The target is glycerol dehydrogenase from Clostridium sp.

Target sequence: MAGTSRPCSGSEHMISHSIDYILGGRAPHGIQVALGTIISLMLYKEDYSVIIDIYKRLEISLPKLTREEFLRVMDYAPETRKGRYTIFDTIDDKKVYEDIYEELSHMGIF

Starting nanobody, numbered sequentially rather than by an antibody scheme: QVQLVESGGGLVQVGGSLRLSCVVSGSVSRSYVMGWYRQAPGKRREMVADIGRLGSARYAGSVKGRFTISRDNAKKTSYLQMNNVKPEDTGVYYCRLSSSNEYWGQGTQVTVSS

The predicted pose of the binder on its target:
């Protein structure tokens, strides 16, 4: 994790790839990356509201995952880019992911 | 330098239970998937179960509901609880660890007898 790498660069693609790997794919690649970007911003505690507002205004449906599916996708995301230290390596407690799921559910994304 | 040591294999009667363990020694990155694969004579090695660092598990359809994978991260150990075993569960069971590299154990024999 060098200081020259953005923390979320690539994590959105890892989430998309994990959806493919774990769930067999749930949406076109760009839509899965969009969901991955929202989740990544939440992980980095950055502002994700603008992106959600844009997708809602465009009436673009993001793939709905169950809690079990989401937790599995997130827990396996590192498998999609072996040998790379990423934000997923800093998560020691699945409560982080559970909180993200709850928030996305509350917003109607899940 | 990384080694995976399986234990718990052996002979078990149809319908019985067996618990396999795999201990990781050496230094690995924190993000790793641990799993169990098996190979019956004349067959390809197949996934049985795997489990992410935070406890999310996957199972092959043939063992779902009968086998349970778990892990203890402090001990760097995974467990495969095999219940209601069937003759087709016979094979060599290999522990797998997927991190920056992929590592395999030497395997432990499970033989299901009637």
């Amino acid at each position: 994790m060098a200081g020259t790498s953005r923390p979320c660069s690539g994590s959105e693609h890892m989430i998309s790839h994990s959806i493919d790997y774990i769930l067999g794919g749930r949406a076109p690649h760009g839509i899965q990356v969009a969901l991955g970007t929202i989740i990544s911003l939440m992980l980095y505690k950055e502002d994700y509201s603008v992106i959600i507002d844009i997708y809602k205004r465009l009436e673009i449906s993001l793939p709905k995952l169950t809690r079990e599916e989401f937790l599995r996708v997130m827990d396996y995301a590192p498998e999609t880019r072996k040998g790379r230290y990423t934000i997923f390596d800093t998560i020691d407690d699945k409560k982080v992911y559970e909180d993200i799921y709850e928030e996305l559910s509350h917003m109607g994304i899940f | 330098q990384v080694q995976l040591v399986e234990s718990g294999g052996g002979l078990v009667q149809v319908g019985g239970s067996l618990r396999l363990s795999c201990v990781v020694s050496g230094s690995v990155s924190r993000s790793y998937v641990m799993g169990w694969y098996r190979q019956a004579p004349g067959k390809r090695r197949e996934m049985v179960a795997d489990i992410g660092r935070l406890g999310s598990a996957r199972y092959a359809g043939s063992v779902k509901g009968r086998f349970t994978i778990s892990r203890d991260n402090a001990k760097k150990t995974s467990y495969l609880q095999m219940n209601n075993v069937k003759p087709e569960d016979t094979g060599v069971y290999y522990c797998r660890l997927s991190s920056s590299n992929e590592y395999w154990g030497q395997g432990t024999q499970v033989t299901v007898s009637s």

Every structure and binding outcome here comes from prediction, and none has been measured.

## Variant 1

The binder's Ser100 to Gly change removes a CDR3 side chain that only grazes the target's Gly83. The modelled interaction gets weaker, and the starting design remains the incumbent. Gly100 finds no lasting partner, and the pose shifts, costing CDR2 contacts with the target's Arg72 and Asp92. Added loop flexibility may be responsible.

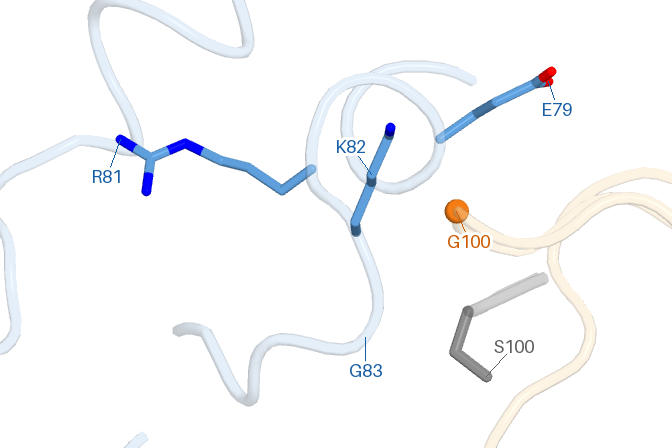
Ser100 to Gly near target Lys82 and Gly83, with the old binder laid onto the new pose, the old side chain gray, the new one orange and target residues blue. These views use one predicted model apiece and draw its polar contacts as dashes; the text counts only contacts that most of the models share.

## Variant 2

Tyr32 to Arg replaces a CDR1 residue that has no consistent contact with the target. The modelled interaction strengthens, and this variant becomes the incumbent. Arg32 forms a salt bridge with the target's Asp89, rests against Pro78 and hydrogen-bonds to the backbone of Pro78, Arg81 and Arg84. Its long, positive side chain probably suits a site offering both a carboxylate and backbone carbonyls.

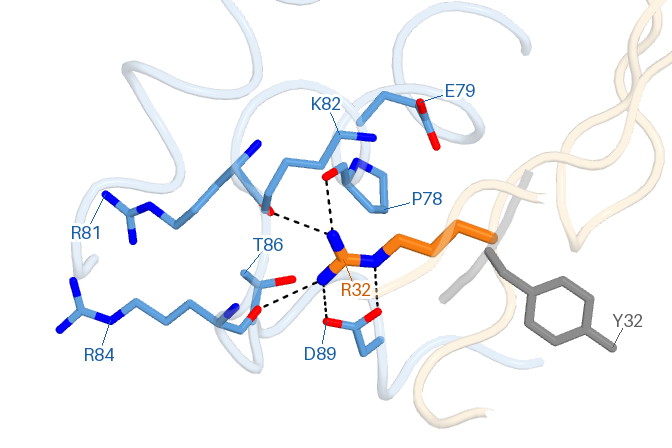
Tyr32 to Arg with target Pro78, Arg81, Arg84 and Asp89.

## Variant 3

Leu54 to Asn alters a CDR2 residue that lies against the target's Asp75, Asp92, Lys94 and Tyr97, with a backbone hydrogen bond to Asp75. The modelled interaction is much weaker, so Leu54 stays. No reliable binding arrangement emerges. Leucine likely covers the aromatic ring and the carbon portions of these charged residues in a way polar asparagine cannot.

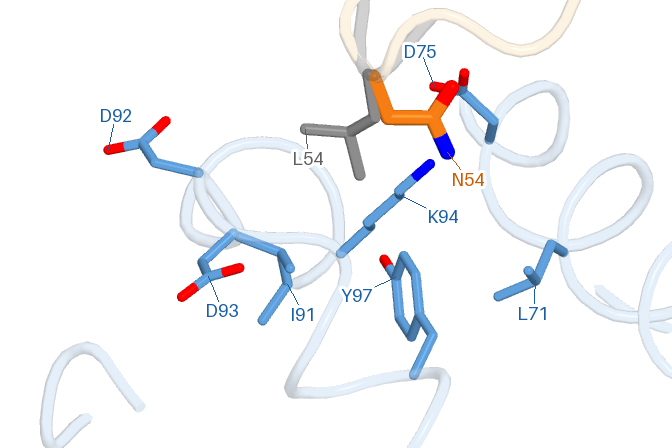
Leu54 to Asn, laid onto the incumbent's pose, with target Asp75, Asp92, Lys94 and Tyr97.

## Variant 4

Ser56 to Ala removes a CDR2 hydroxyl that hydrogen-bonds to the target's Asp75. The serine also touches Arg72 and Asp75 and makes backbone hydrogen bonds with Asp75 and Tyr76. The modelled interaction is essentially unchanged, and the incumbent stands. Ala56 keeps everything except the hydroxyl's bond, suggesting that close fit and backbone position matter more.

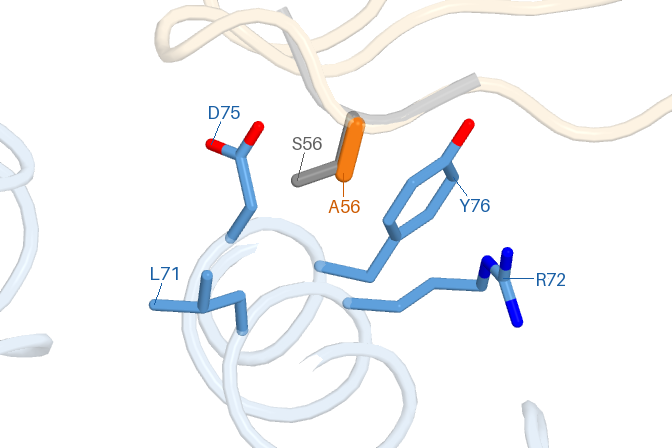
Ser56 to Ala with target Arg72, Asp75 and Tyr76.

## Variant 5

Arg53 to Val replaces a CDR2 residue that forms a salt bridge with the target's Asp92, hydrogen-bonds to the backbone of Phe88 and Ile91, and bonds through its own backbone to Asp75. A much weaker modelled interaction follows, and the change is dropped. The binder docks differently, with Val53 beside the target's Asp99 and Glu103. A short, branched side chain may fit the original site poorly.

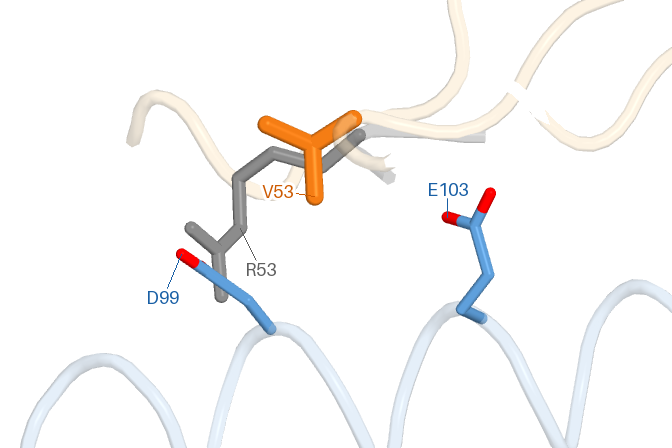
Arg53 to Val with target Asp99 and Glu103, the old binder laid onto the new pose.

## Variant 6

Arg32 to Lys is paired with Ser98 to Ala. Arg32 engages the target's Asp89, Pro78 and nearby backbone, while Ser98 in CDR3 hydrogen-bonds to Glu79 and Lys82. The modelled interaction weakens sharply, and neither change is kept. Lys32 retains the salt bridge and Pro78 contact but loses the backbone bonds, and Ala98 only brushes Glu79. Either loss could matter, though positive charge at 32 is evidently not enough here.

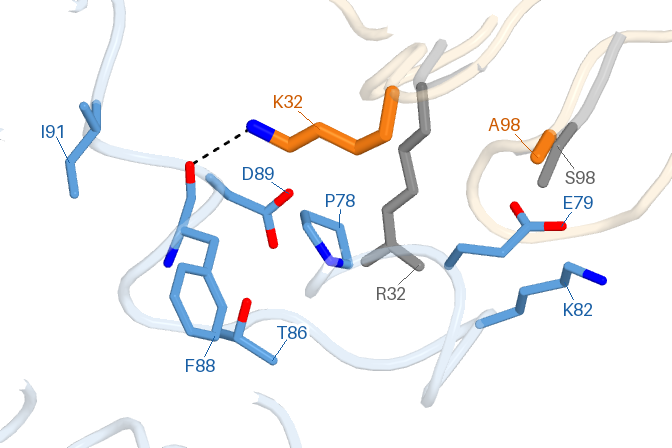
Arg32 to Lys and Ser98 to Ala with target Pro78, Glu79, Lys82 and Asp89.

## Variant 7

This variant combines Gly52 to Leu, Leu54 to Val and Arg96 to Pro. Gly52 skims the target's Asp75 and Tyr76, Leu54 sits by Lys94 and Tyr97, and Arg96 pairs with Glu79 close to the like-charged Lys82. The modelled interaction is far weaker, leaving the incumbent in place. The binder has no dependable pose. Crowding at 52, reduced reach at 54 and backbone distortion at 96 are all plausible causes.

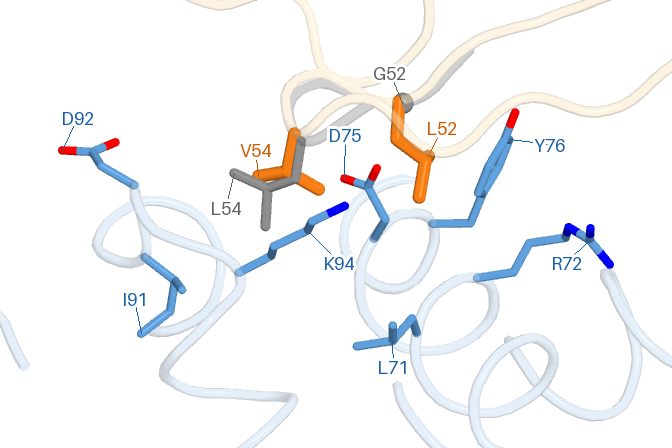
Gly52 to Leu and Leu54 to Val, laid onto the incumbent's pose, with target Asp75, Tyr76 and Lys94.

## Variant 8

Ile51 to Arg, Leu54 to Glu and Gly55 to Pro all fall in CDR2, where the backbone hydrogen-bonds to the target's Tyr76 at position 51 and to Asp75 at 54 and 55. Together they greatly weaken the modelled interaction and are discarded. No credible complex is predicted. Glutamate would face the target's aspartates and proline cannot donate a backbone hydrogen bond, but the effects cannot be separated.

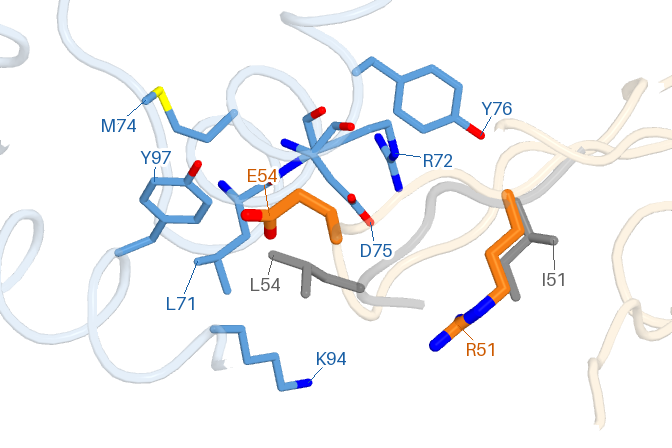
Ile51 to Arg and Leu54 to Glu, laid onto the incumbent's pose, with target Asp75, Tyr76 and Lys94.

## Variant 9

Ile51 to Phe enlarges a residue whose contact with the target is a backbone hydrogen bond to Tyr76. The modelled interaction becomes much weaker, and Ile51 is retained. The prediction settles on no clear pose. The contacts do not explain this, although a bulky ring might disturb the binder's own packing beneath CDR2.

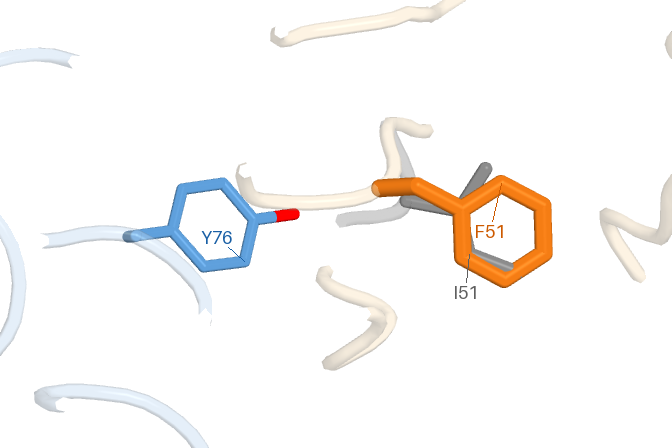
Ile51 to Phe, laid onto the incumbent's pose, with target Tyr76.

## Variant 10

Gly52 to Ala accompanies Arg53 to Phe. Gly52 scarcely reaches the target's Asp75 and Tyr76, while Arg53 bonds to Asp92 and the backbone of Phe88 and Ile91. The modelled interaction gets stronger, making this the new incumbent. Ala52 nestles against Asp75 and Tyr76, and Phe53 keeps only the backbone bond to Asp75. The binder's Arg30 now engages the target's Asp92 and the backbone of Asp89 and Ile91, which may compensate for the departed arginine. Neither change can be credited alone.

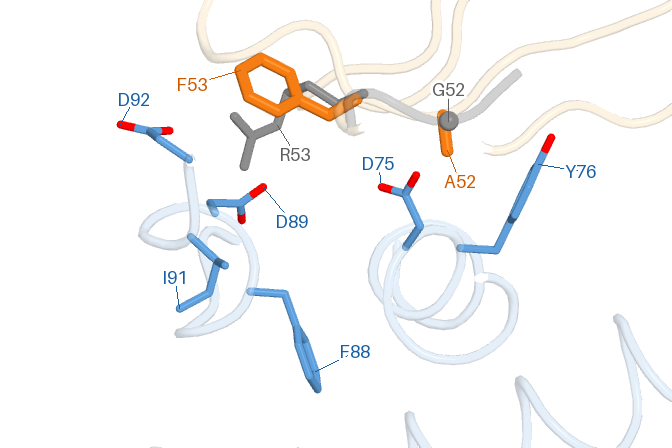
Gly52 to Ala and Arg53 to Phe with target Asp75, Tyr76, Ile91 and Asp92.

## Variant 11

Phe53 to Arg is tried with Ser56 to Gly. Both residues make backbone bonds to the target's Asp75, and Ser56 also fits against Arg72, Asp75 and Tyr76. The result is a far weaker modelled interaction, and the incumbent holds. Arg53 recovers its earlier bonds, but the binder's Arg30 loses its bond to the target's Ile91, and Gly56 keeps only backbone bonds. Competition between the arginines or lost packing at 56 could be responsible.

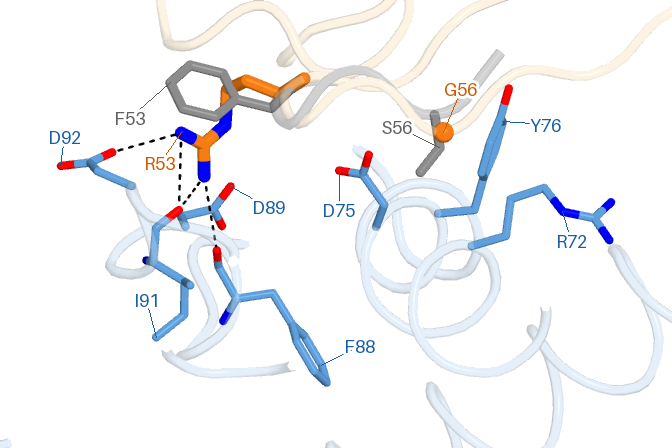
Phe53 to Arg and Ser56 to Gly with target Arg72, Asp75, Tyr76 and Asp92.

## Variant 12

Gly55 to Tyr and Arg96 to Leu alter, respectively, a residue whose backbone bonds to the target's Asp75 and one that pairs with Glu79 near Lys82. The modelled interaction stays about level, so neither is adopted. Tyr55 preserves the backbone bond and adds nothing. Leu96 loses contact, while the binder's Glu102 pairs with the target's Lys82 but approaches Glu79. These electrostatic gains and losses may roughly cancel.

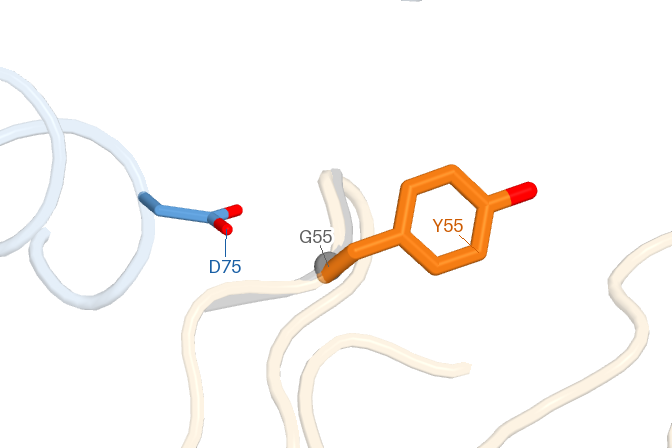
Gly55 to Tyr with target Asp75.

## Variant 13

Phe53 to Gln comes with Ser98 to Asn. The old residues hydrogen-bond to the target's Asp75, through the backbone, and to Glu79, respectively. The modelled interaction weakens, and both changes are set aside. Both bonds survive, but the binder's Arg30 loses its bond to the target's Ile91, and the binder's Asp50 lies near the like-charged Glu79. These indirect shifts may explain the decline.

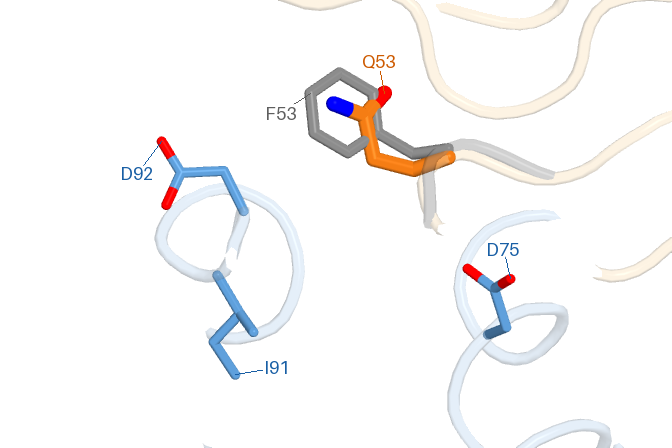
Phe53 to Gln with target Asp75, Ile91 and Asp92.

## Variant 14

Ser56 to Lys puts a long, positive side chain where serine meets the target's Arg72, Asp75 and Tyr76. The modelled interaction is much weaker, and Ser56 stays. No trustworthy pose remains. Since alanine was tolerated, lysine is probably too large for this spot, and Arg72 may also repel it.

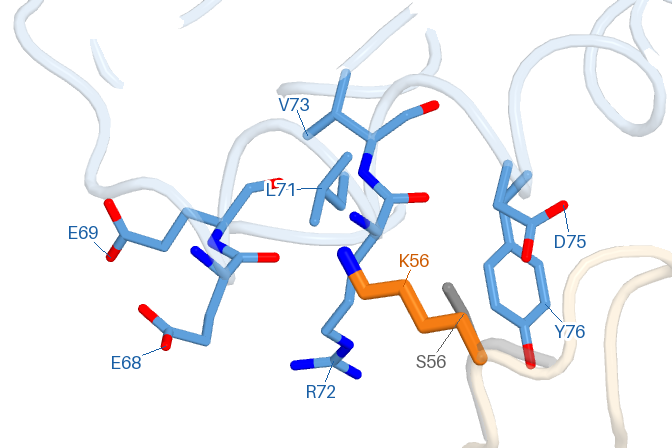
Ser56 to Lys, laid onto the incumbent's pose, with target Arg72, Asp75 and Tyr76.

## Variant 15

Val33 to Leu lengthens a CDR1 side chain resting against the target's Tyr76 and Glu79. This weakens the modelled interaction, and the incumbent is unchanged. Leu33 touches the same residues, but the binder's Arg30, Arg32 and Asp50 lose hydrogen bonds to the target's Ile91, Arg81 and Tyr76, respectively, despite new CDR3 contacts with Lys82. In this setting the extra bulk may displace its neighbours.

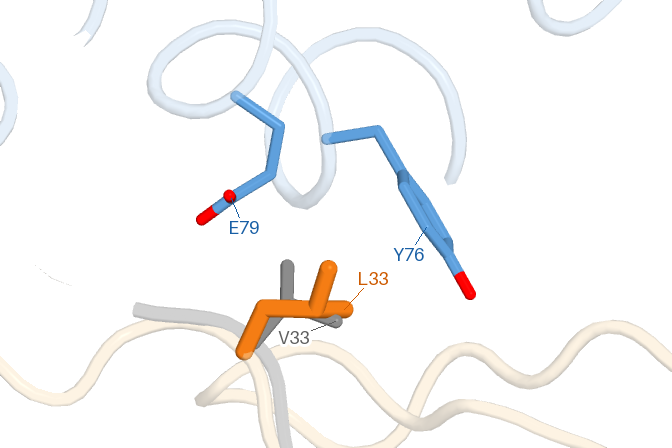
Val33 to Leu with target Tyr76 and Glu79.

## Variant 16

Ser31 to Thr, Val33 to Leu and Arg96 to Gln are made together. Ser31 has no persistent contact, Val33 touches the target's Tyr76 and Glu79, and Arg96 pairs with Glu79 near Lys82. The modelled interaction is stronger, and the variant takes over as incumbent. Thr31 and Gln96 make no stable contacts, and Leu33 touches only Glu79. The binder's Arg32 now forms a salt bridge with the target's Glu79, though it loses its bond to Arg81. Removing Arg96 may free Glu79 and ease repulsion from Lys82. Leu33 was unfavorable alone, so the combination appears to matter.

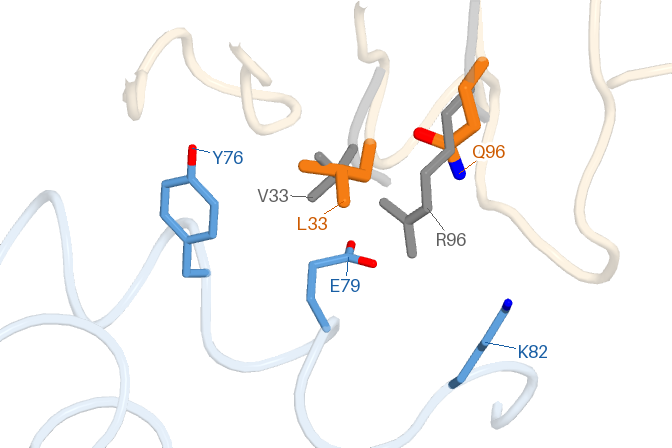
Val33 to Leu and Arg96 to Gln with target Tyr76, Glu79 and Lys82.

## Variant 17

Ala52 to Gly removes the methyl group lying against the target's Asp75 and Tyr76. The modelled interaction gets weaker, so Ala52 is kept. Gly52 hardly reaches either residue, and the binder's Arg32 loses its salt bridge with the target's Glu79. This isolated change suggests that the methyl fills a small gap and steadies the pose.

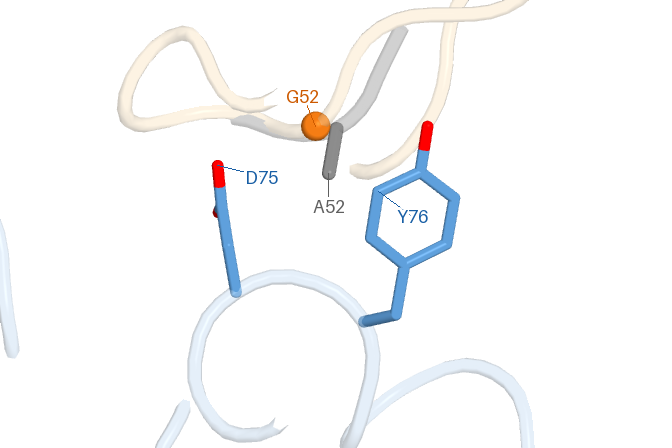
Ala52 to Gly with target Asp75 and Tyr76.

## Variant 18

Leu33 to Thr, Ala52 to Gly and Phe53 to Ser shrink residues that touch the target's Glu79, its Asp75 and Tyr76, and its Asp92, respectively. The modelled interaction is far weaker, and the incumbent remains. The binder cannot be placed with confidence. The decline exceeds that from Gly52 alone, suggesting that lost bulk at 33, 53 or both adds to it.

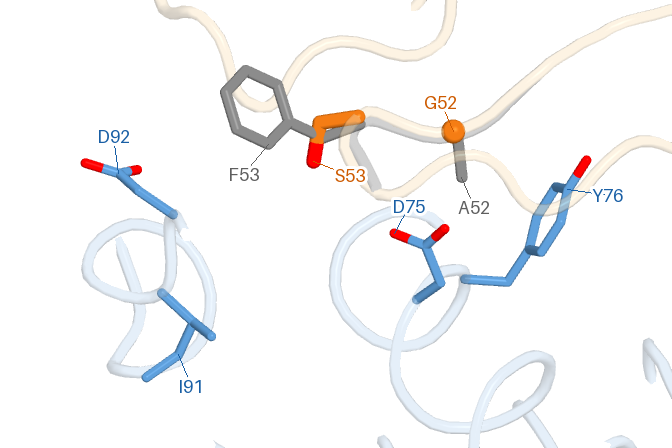
Ala52 to Gly and Phe53 to Ser, laid onto the incumbent's pose, with target Asp75, Tyr76 and Asp92.

## Variant 19

Leu54 to Asn joins Ala57 to Glu and Arg58 to Met. Leu54 lies among the target's Asp75, Asp92, Asp93, Lys94 and Tyr97, Ala57 makes a backbone bond to Arg72, and Arg58 engages Tyr21 and Tyr76. The modelled interaction weakens greatly, and none of the changes is kept. No convincing pose is found. Asn54 alone had this effect earlier, so little can be inferred about the other two.

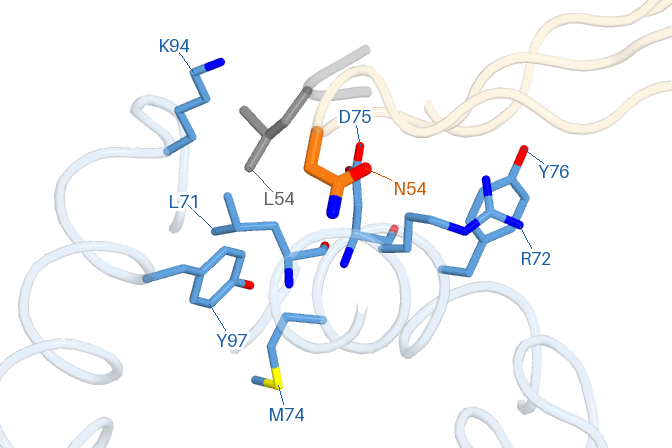
Leu54 to Asn, laid onto the incumbent's pose, with target Asp75, Lys94 and Tyr97.

## What the predictions favor

The best design is variant 16, which carries Thr31, Arg32, Leu33, Ala52, Phe53 and Gln96. Its modelled interaction is far stronger than that of the starting design, and its interface is confidently predicted.

Final sequence: QVQLVESGGGLVQVGGSLRLSCVVSGSVSRTRLMGWYRQAPGKRREMVADIAFLGSARYAGSVKGRFTISRDNAKKTSYLQMNNVKPEDTGVYYCQLSSSNEYWGQGTQVTVSS

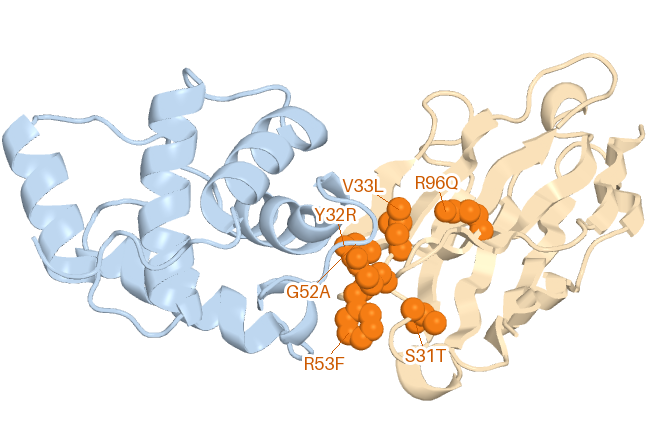
The final complex, with the target pale blue, the binder pale orange and side chains that differ from the start as orange spheres.

The predictions favor a CDR2 that lies closely along the target helix bearing Arg72, Asp75 and Tyr76, held by backbone hydrogen bonds from binder positions 54 to 58. The fit calls for alanine at 52, serine or alanine at 56, and leucine at 54 reaching toward the target's Lys94 and Tyr97. Phenylalanine suits 53 alongside Ala52. The binder's Asp50 and Arg58 contact the target's Tyr76, and Arg58 also Tyr21, though neither was tested alone.

In CDR1, the predictions favor arginines at 30 and 32, which meet the target's Glu79, Asp89 and Asp92 while also bonding to its backbone. Leucine at 33 is favored only in company with Thr31 and neutral Gln96.

The changes to avoid are asparagine at 54, lysine at 56, phenylalanine at 51, valine at 53, and glycine at 52 or 100. Replacements for Leu54 fare poorly in every variant that includes one.